Fitting a minibinder to the helical surface of an HPt domain

A surface that mixes aromatic and aliphatic side chains with charged and hydroxyl-bearing ones poses a chemical problem: a binder must cover the nonpolar groups without stripping water from polar groups that it cannot pair. The target here, an HPt domain-containing protein from Candidatus Roizmanbacteria, presented such a surface, mostly on helices.

Target sequence: MTNLDLAKYKSLYLKTAREHLIDLKKNLFQLNQNPTDQQLIYEVFRLFHSLKSQNYFMGFEKTANFCKALESFFRAIKEGKRNYDPTKSQVIQDTFTKLENSLANIEKDNTEIDLSQDIINLEEKLGVNMSS

The starting design was a 64-residue helical minibinder: MSFERDRELREKVRRILEKLIELYKRAEGNPKLREIVEDAAVELILKYGELVEDVKWEFRREVR

Co-folded model of the target and the binder:
Amino acid sequence: MTNLDLAKYKSLYLKTAREHLIDLKKNLFQLNQNPTDQQLIYEVFRLFHSLKSQNYFMGFEKTANFCKALESFFRAIKEGKRNYDPTKSQVIQDTFTKLENSLANIEKDNTEIDLSQDIINLEEKLGVNMSS
Amino acid sequence: MSFERDRELREKVRRILEKLIELYKRAEGNPKLREIVEDAAVELILKYGELVEDVKWEFRREVR
């Protein structure tokens, strides 16, 4: 009883994470239509930051590291170091599926999907660097 | 959304979480109150934890 019982909060975590993903999908769709919109770029960055934060809090480090890579990519765009390229939209949309699959596995088995190779593949497709 | 509104929201959320941590500490020996406070704090952290990165880890340590 010395540790916070995170299993107690699994349903709340899943609900809030899935709401973040719904919002990400909406904002990405709008961003593809307006690729230089700074408010949409900021909002996509913020939502990946939120997913990263809640996954670290719950101890889902593999899922959190995947969100961190996406956050870093959009942080670079937000800071003007890269432009958002809408031809890469499918790469970003595929990450939503990967995140949804990890959430489903957590829901069923209390375990994350191992996303370490998916981070490497994402970096290759986008030119993103985890250290940024 | 403006950075100024984000700052204001961050400060409000931080203040609420700090008060919840204080109440959790003062509720030693009252497990029902500690459970209520814990539930409120975790919900705030899961919804807004990106705004209160340092304080949310203080809470998790305190519940240990």
């Amino acid at each position: 009883m010395t540790n916070l019982d995170l299993a107690k909060y699994k349903s709340l975590y899943l609900k809030t994470a899935r709401e973040h993903l719904i919002d990400l999908k909406k904002n990405l769709f709008q961003l593809n239509q307006n690729p230089t919109d700074q408010q949409l770029i900021y909002e996509v960055f913020r939502l990946f930051h939120s997913l990263k934060s809640q996954n670290y809090f719950m101890g889902f480090e593999k899922t959190a590291n995947f969100c961190k890579a996406l956050e870093s990519f959009f942080r670079a765009i937000k800071e003007g170091k890269r432009n958002y390229d809408p031809t890469k939209s499918q790469v970003i949309q595929d990450t939503f599926t990967k995140l949804e699959n990890s959430l489903a596995n957590i829901e069923k088995d209390n375990t994350e999907i191992d996303l370490s190779q998916d981070i490497i593949n994402l970096e290759e497709k986008l030119g993103v660097n985890m250290s940024s | 959304m403006s950075f100024e509104r984000d700052r204001e929201l961050r400060e409000k959320v931080r203040r609420i979480l700090e008060k919840l941590i204080e109440l959790y500490k003062r509720a030693e020996g009252n497990p029902k109150l500690r459970e209520i406070v814990e539930d409120a704090a975790v919900e705030l952290i899961l919804k807004y934890g990106e705004l209160v990165e340092d304080v949310k880890w203080e809470f998790r340590r305190e519940v240990r």

All structures and binding effects described here were computed rather than measured, and they may be mistaken. Each round tested one substitution against the parent sequence, meaning the best design up to that point.

Round 1. Given p.Lys56Met in helix 3, the binder was predicted to bind the target better. Lysine had hydrogen-bonded to both the backbone and the side chain of target Ser53. Methionine gave up those bonds and lay against target Phe57, while binder Asp6 gained packing with target Tyr42. A flexible nonpolar chain beside an aromatic ring probably offered more than a charged group that was costly to remove from water. Met56 entered the parent sequence.

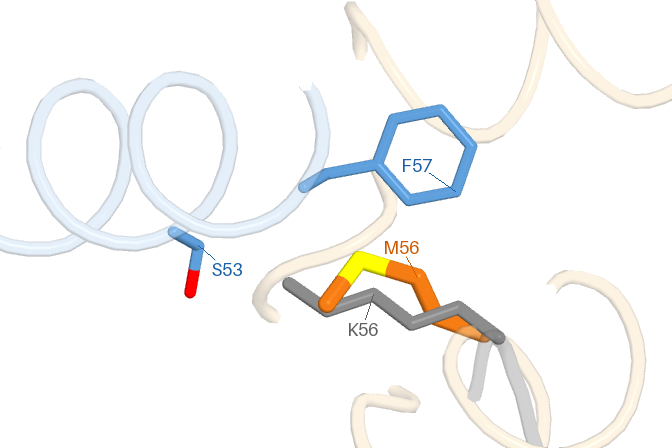
The p.Lys56Met substitution, with the old side chain in gray, the new one in orange, and target Ser53 and Phe57 in blue. The close-ups each come from a single predicted structure, whose polar contacts are dashed; the text follows the consensus of the predictions, so the two can differ.

Round 2. In the modelled complex, p.Val42Ala in helix 2 was a strongly affinity-reducing change. Valine had touched both Tyr9 and Phe57 of the target, whereas alanine reached only Tyr9. Binder Glu38 also lost its hydrogen bond and packing with target Tyr9, and binder Lys47 parted from target Thr16. Removing two methyl groups probably left a gap between the target's rings. Valine was retained.

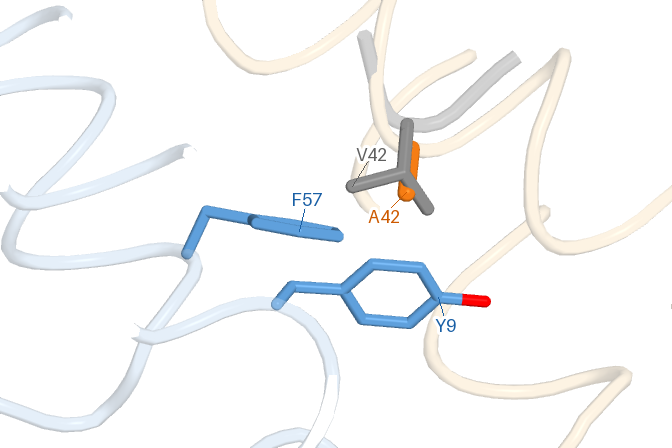
The p.Val42Ala substitution beside target Tyr9 and Phe57.

Round 3. For the p.Glu38Lys variant, predicted affinity relative to the parent sequence stayed about level. This helix 2 glutamate had rested against target Tyr9 and hydrogen-bonded to it. Lysine bonded instead to the backbone of target Asn3, and binder Phe59 gained contact with target Phe57. The new interactions may have offset the old, or the position may simply have contributed little. The substitution was not carried forward.

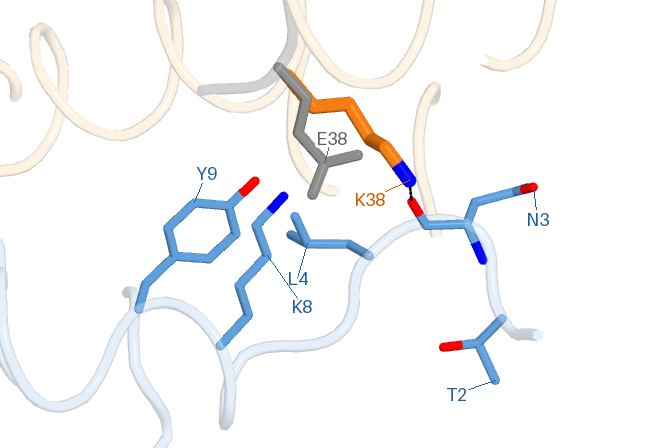
The p.Glu38Lys substitution with target Asn3, Lys8 and Tyr9 among its neighbours.

Round 4. With p.Arg60Phe in helix 3, the computed strength of binding shrank. Arginine had both packed against target Phe57 and hydrogen-bonded to its backbone. Phenylalanine touched target Leu4, Leu6 and Phe57 but had no side-chain donor, and binder Glu38 lost its contacts with target Tyr9. The broader nonpolar contact apparently did not repay the loss of a well-placed polar bond. Arg60 stayed.

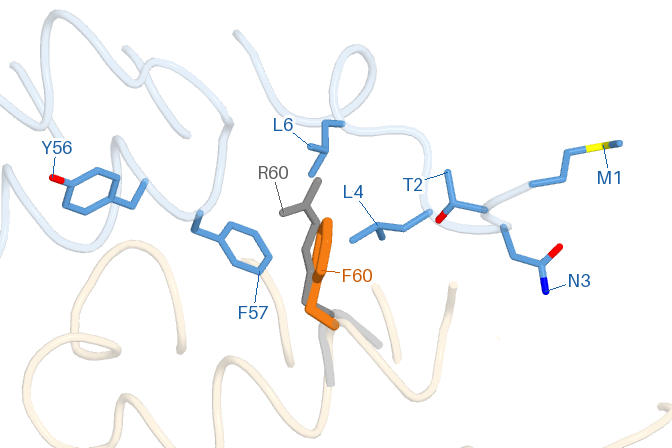
The p.Arg60Phe substitution near target Leu4, Leu6, Tyr56 and Phe57.

Round 5. Checked in silico, p.Val42Asn looked like a large downgrade. Asparagine stayed against target Tyr9 and added a hydrogen bond to it, but lacked valine's contact with target Phe57. Binder Leu46 now touched that phenylalanine, while binder Glu38 and Lys47 lost target Tyr9 and Thr16, respectively. Together with the alanine result, this suggested that the helix 2 position needed enough nonpolar bulk to meet both rings, a need that a hydrogen bond could not satisfy. Valine was again retained.

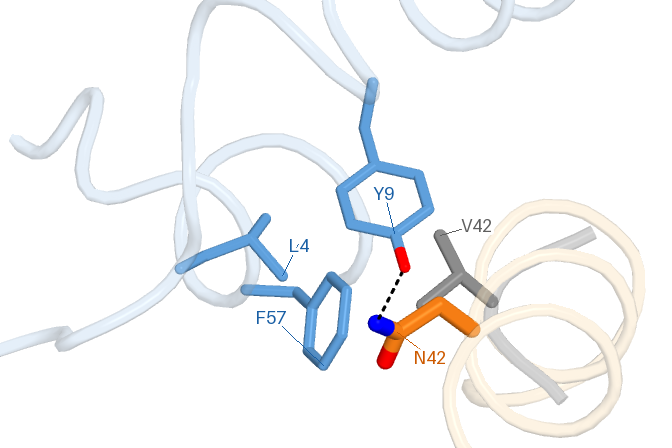
The p.Val42Asn substitution with target Leu4, Tyr9 and Phe57.

Round 6. Given p.Trp57Met in helix 3, the binder was expected to bind worse. Tryptophan had lain against target Tyr56 and Phe57, but methionine found no lasting partner. Binder Glu53 gained a salt bridge to target Lys52, and both it and binder Met56 settled against target Ser53, without making up the difference. The broad, rigid indole probably covered the aromatic pair in a way that a slender chain could not. Trp57 was kept.

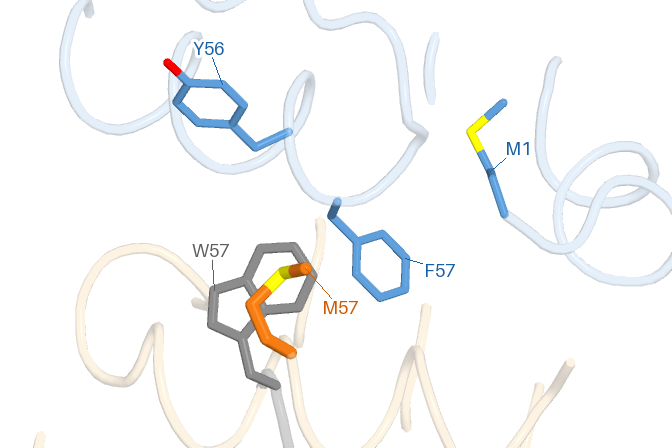
The p.Trp57Met substitution with target Met1, Tyr56 and Phe57.

Round 7. For the binder in complex with the target, p.Arg64His was predicted to be roughly affinity-neutral. Arginine, in the loop ending the binder, had made no persistent contact, and histidine only grazed target Thr2 and Asn3. Neither side chain seemed engaged enough to matter, and the parent sequence was unchanged.

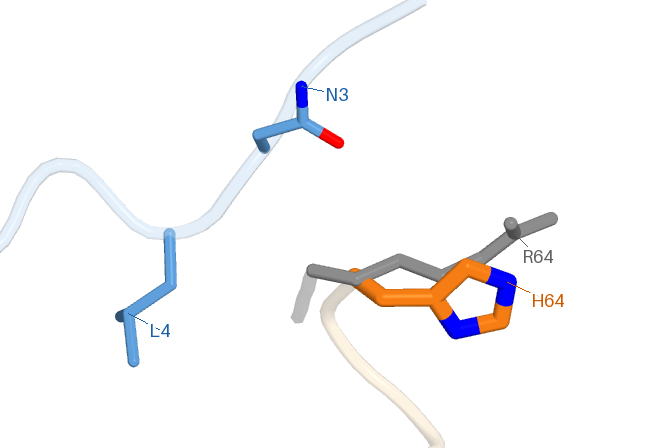
The p.Arg64His substitution near target Asn3 and Leu4.

Round 8. For the p.Leu46Asn variant in helix 2, modelled affinity fell. Leucine had nestled among target Leu12, Tyr13 and Met58, with its backbone hydrogen-bonded to target Gln54. Asparagine touched target Leu12 and Thr16 and bonded to Thr16 and Gln54, but no longer met Tyr13 or Met58. Binder Asp6 also lost its packing with target Tyr42, and binder Glu38 its contacts with target Tyr9. Polar bonds appeared to be a poor exchange for filling this hydrophobic patch, so leucine remained.

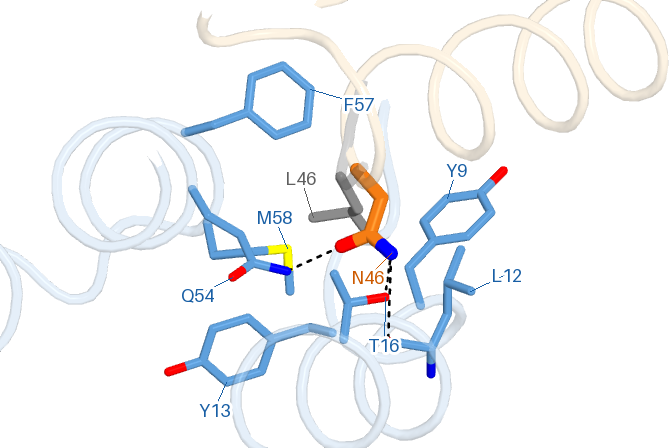
The p.Leu46Asn substitution among target Leu12, Tyr13, Thr16, Gln54 and Met58.

Round 9. With p.Met1Gln, the predicted strength of binding persisted. Methionine, in the binder's opening loop, had only brushed target Gln39, and glutamine held no stable contact. There was evidently little interaction to lose at this end of the chain. The substitution was not adopted.

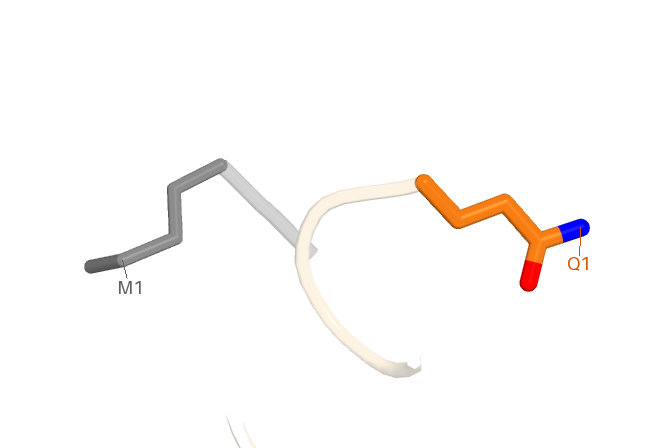
The p.Met1Gln substitution, with the old binder laid onto the new pose and no target residue close enough to draw.

Round 10. In silico, p.Asp39Glu in helix 2 looked like an even trade. Aspartate had formed a salt bridge with target Lys8 and a hydrogen bond with target Tyr9. Glutamate, one methylene longer, made neither and leaned against Tyr9 instead, while binder Lys47 lost target Thr16. The salt bridge may have been worth little, as is common where water competes for the charges. Asp39 stayed.

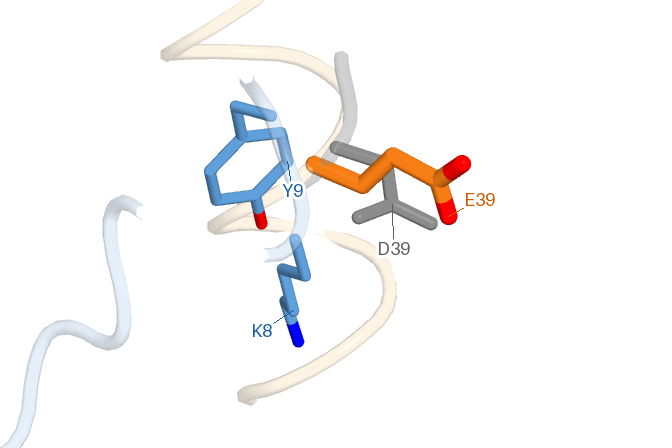
The p.Asp39Glu substitution beside target Lys8 and Tyr9.

Round 11. Given p.Leu46Ala, the binder was predicted to bind far worse. Alanine preserved the contact with target Leu12 and the backbone hydrogen bond to target Gln54, but could not reach target Tyr13 or Met58. Binder Lys47 again lost target Thr16. Both replacements of this helix 2 leucine had abandoned the same two nonpolar partners, and alanine perhaps fared worse because it lacked even asparagine's partial filling and side-chain bonds. Leu46 was retained.

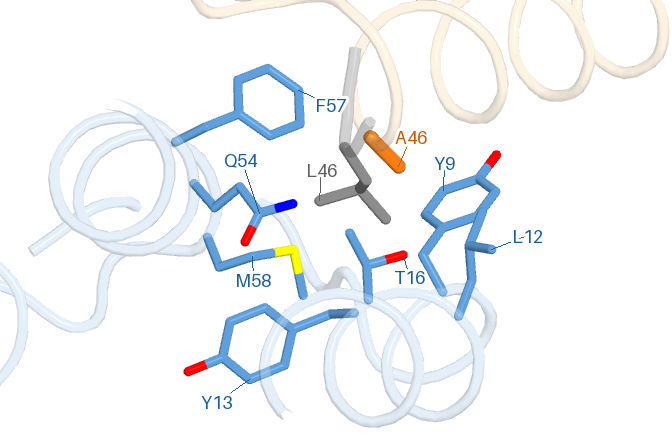
The p.Leu46Ala substitution among target Leu12, Tyr13, Gln54 and Met58.

Round 12. In the computed complex, p.Asp39Tyr was an approximately affinity-neutral change. Tyrosine exchanged aspartate's salt bridge and hydrogen bond for packing with target Tyr9 and Leu12. Target Lys8 lost binder Glu35 as well but paired with binder Glu38, and binder Leu46 gained target Thr16. With three side chains performing alike, position 39 appeared tolerant, possibly because packing could stand in for its polar contacts. The parent sequence stood.

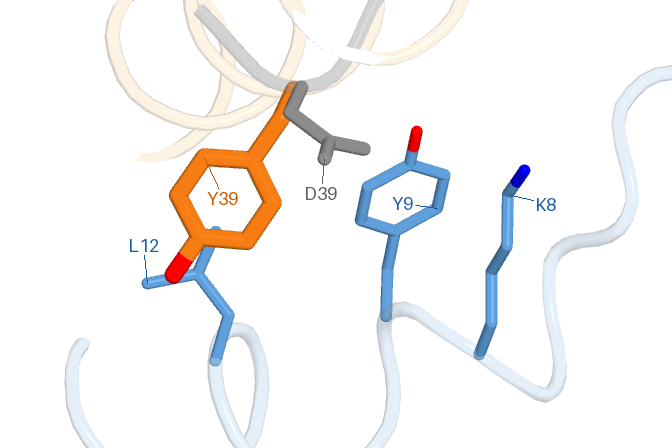
The p.Asp39Tyr substitution with target Lys8, Tyr9 and Leu12.

Round 13. For the p.Glu53Asn variant in helix 3, predicted affinity fell relative to the parent sequence. Glutamate had hydrogen-bonded to target Ser53, which the shorter asparagine scarcely reached. Loss of that bond was a plausible cause, although removing a negative charge near target Lys52 may also have counted. This substitution could not separate length from charge. Glu53 was kept.

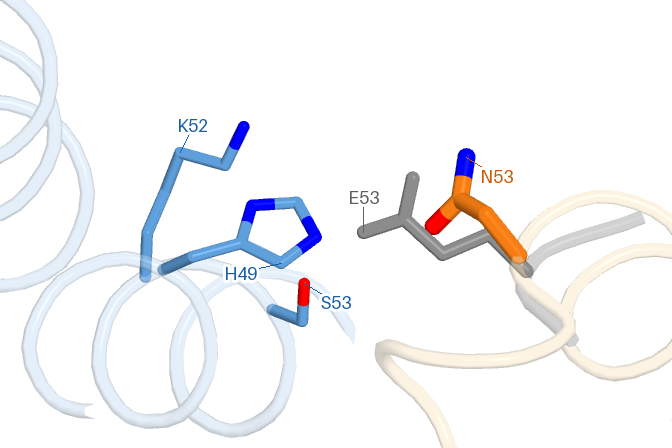
The p.Glu53Asn substitution near target His49, Lys52 and Ser53.

Round 14. With p.Lys47Ser in helix 2, the modelled strength of binding shrank. Lysine had rested against target Thr16, whereas serine made only glancing contact with target Thr16, His20 and Ser50. Binder Leu46, Glu50 and Glu53 gained contacts with target Gln54, Arg46 and His49, respectively. The contacts did not fully explain the decline, since the same Thr16 packing had vanished without a net penalty in round 10. Lys47 remained.

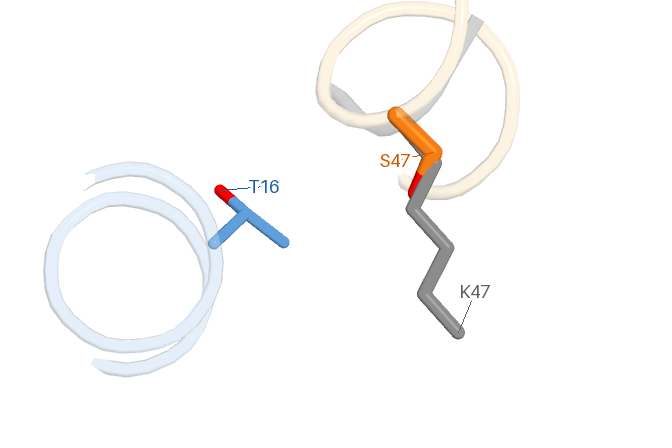
The p.Lys47Ser substitution beside target Thr16.

Round 15. Checked in silico, p.Met56Leu in helix 3 looked like a downgrade. Both side chains lay against target Phe57, and binder Glu50 and Glu53 even gained contacts with target Arg46 and His49, respectively. The contacts thus offered no clear cause, though branched leucine may have conformed to the ring less well than flexible methionine. Met56 was retained.

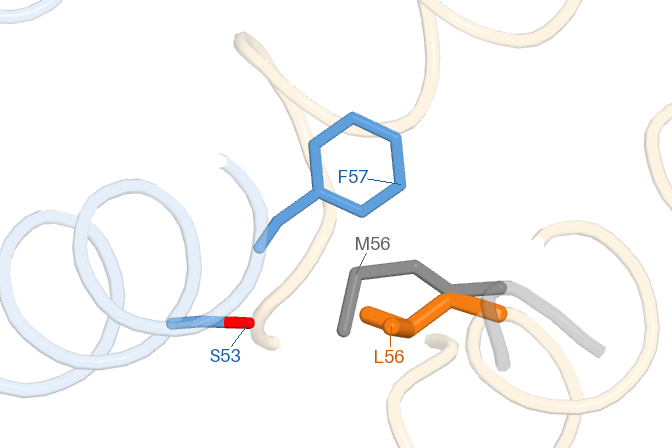
The p.Met56Leu substitution with target Ser53 and Phe57.

Round 16. Given p.Glu50Tyr in helix 2, the binder was predicted to bind better. Glutamate had formed a salt bridge with target Arg46, touched target His49 and Ser50, and hydrogen-bonded to that serine. Tyrosine gave up the salt bridge and the serine bond, but packed against all three residues and hydrogen-bonded to Arg46. Binder Glu53 also gained a hydrogen bond to target His49, and binder Arg60 reached target Leu6. The phenol probably suited this polar patch by supplying a broad surface and a hydroxyl at a lower desolvation cost than a carboxylate. Tyr50 was carried forward.

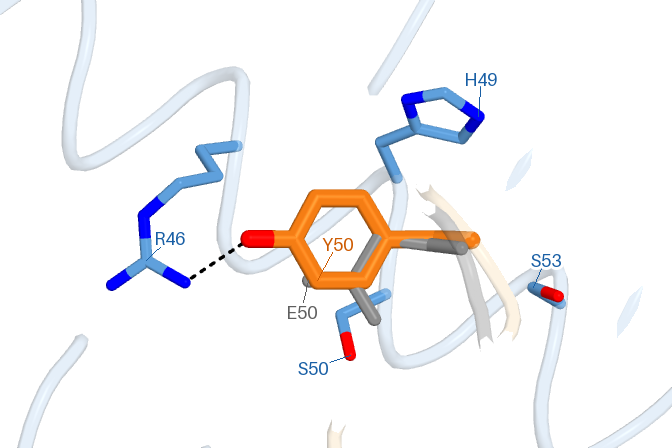
The p.Glu50Tyr substitution with target Arg46, His49, Ser50 and Ser53.

The best design overall combined p.Lys56Met and p.Glu50Tyr. It was predicted to bind far better than the starting design, and its interface was modelled with confidence.

Final sequence: MSFERDRELREKVRRILEKLIELYKRAEGNPKLREIVEDAAVELILKYGYLVEDVMWEFRREVR

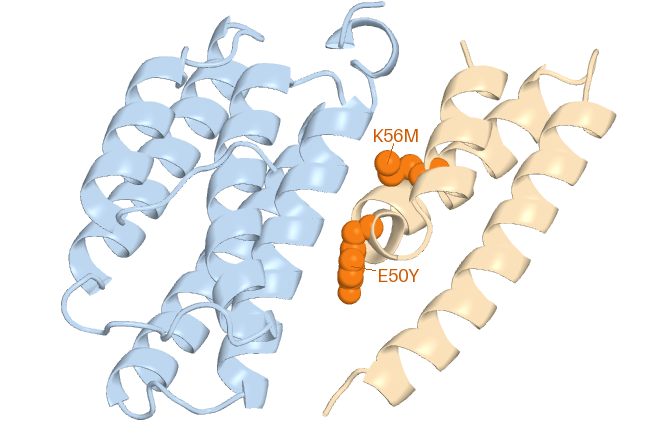
The final complex, with the target in pale blue, the binder in pale orange, and the side chains that differed from the start as orange spheres.

Against this target, the predictions favored a nonpolar core on binder helices 2 and 3. Binder Val42 spanned target Tyr9 and Phe57, and binder Leu46 covered target Leu12, Tyr13 and Met58. Target Phe57 was further surrounded by binder Ile45, a flexible methionine at binder position 56, and a large aromatic at binder position 57 that also met target Tyr56. Around this core, the predictions favored long side chains able to hydrogen-bond: binder Tyr50 to target Arg46, binder Glu53 to target His49 and Ser53, and binder Arg60 to the backbone of target Phe57. Binder positions 1, 38, 39 and 64 tolerated the substitutions tried. The binder changes to avoid, on these predictions, were shortening Lys47 or Glu53, putting leucine or lysine at 56, removing the ring at 57, removing the side-chain donor at 60 and, above all, placing a smaller or polar side chain at 42 or 46.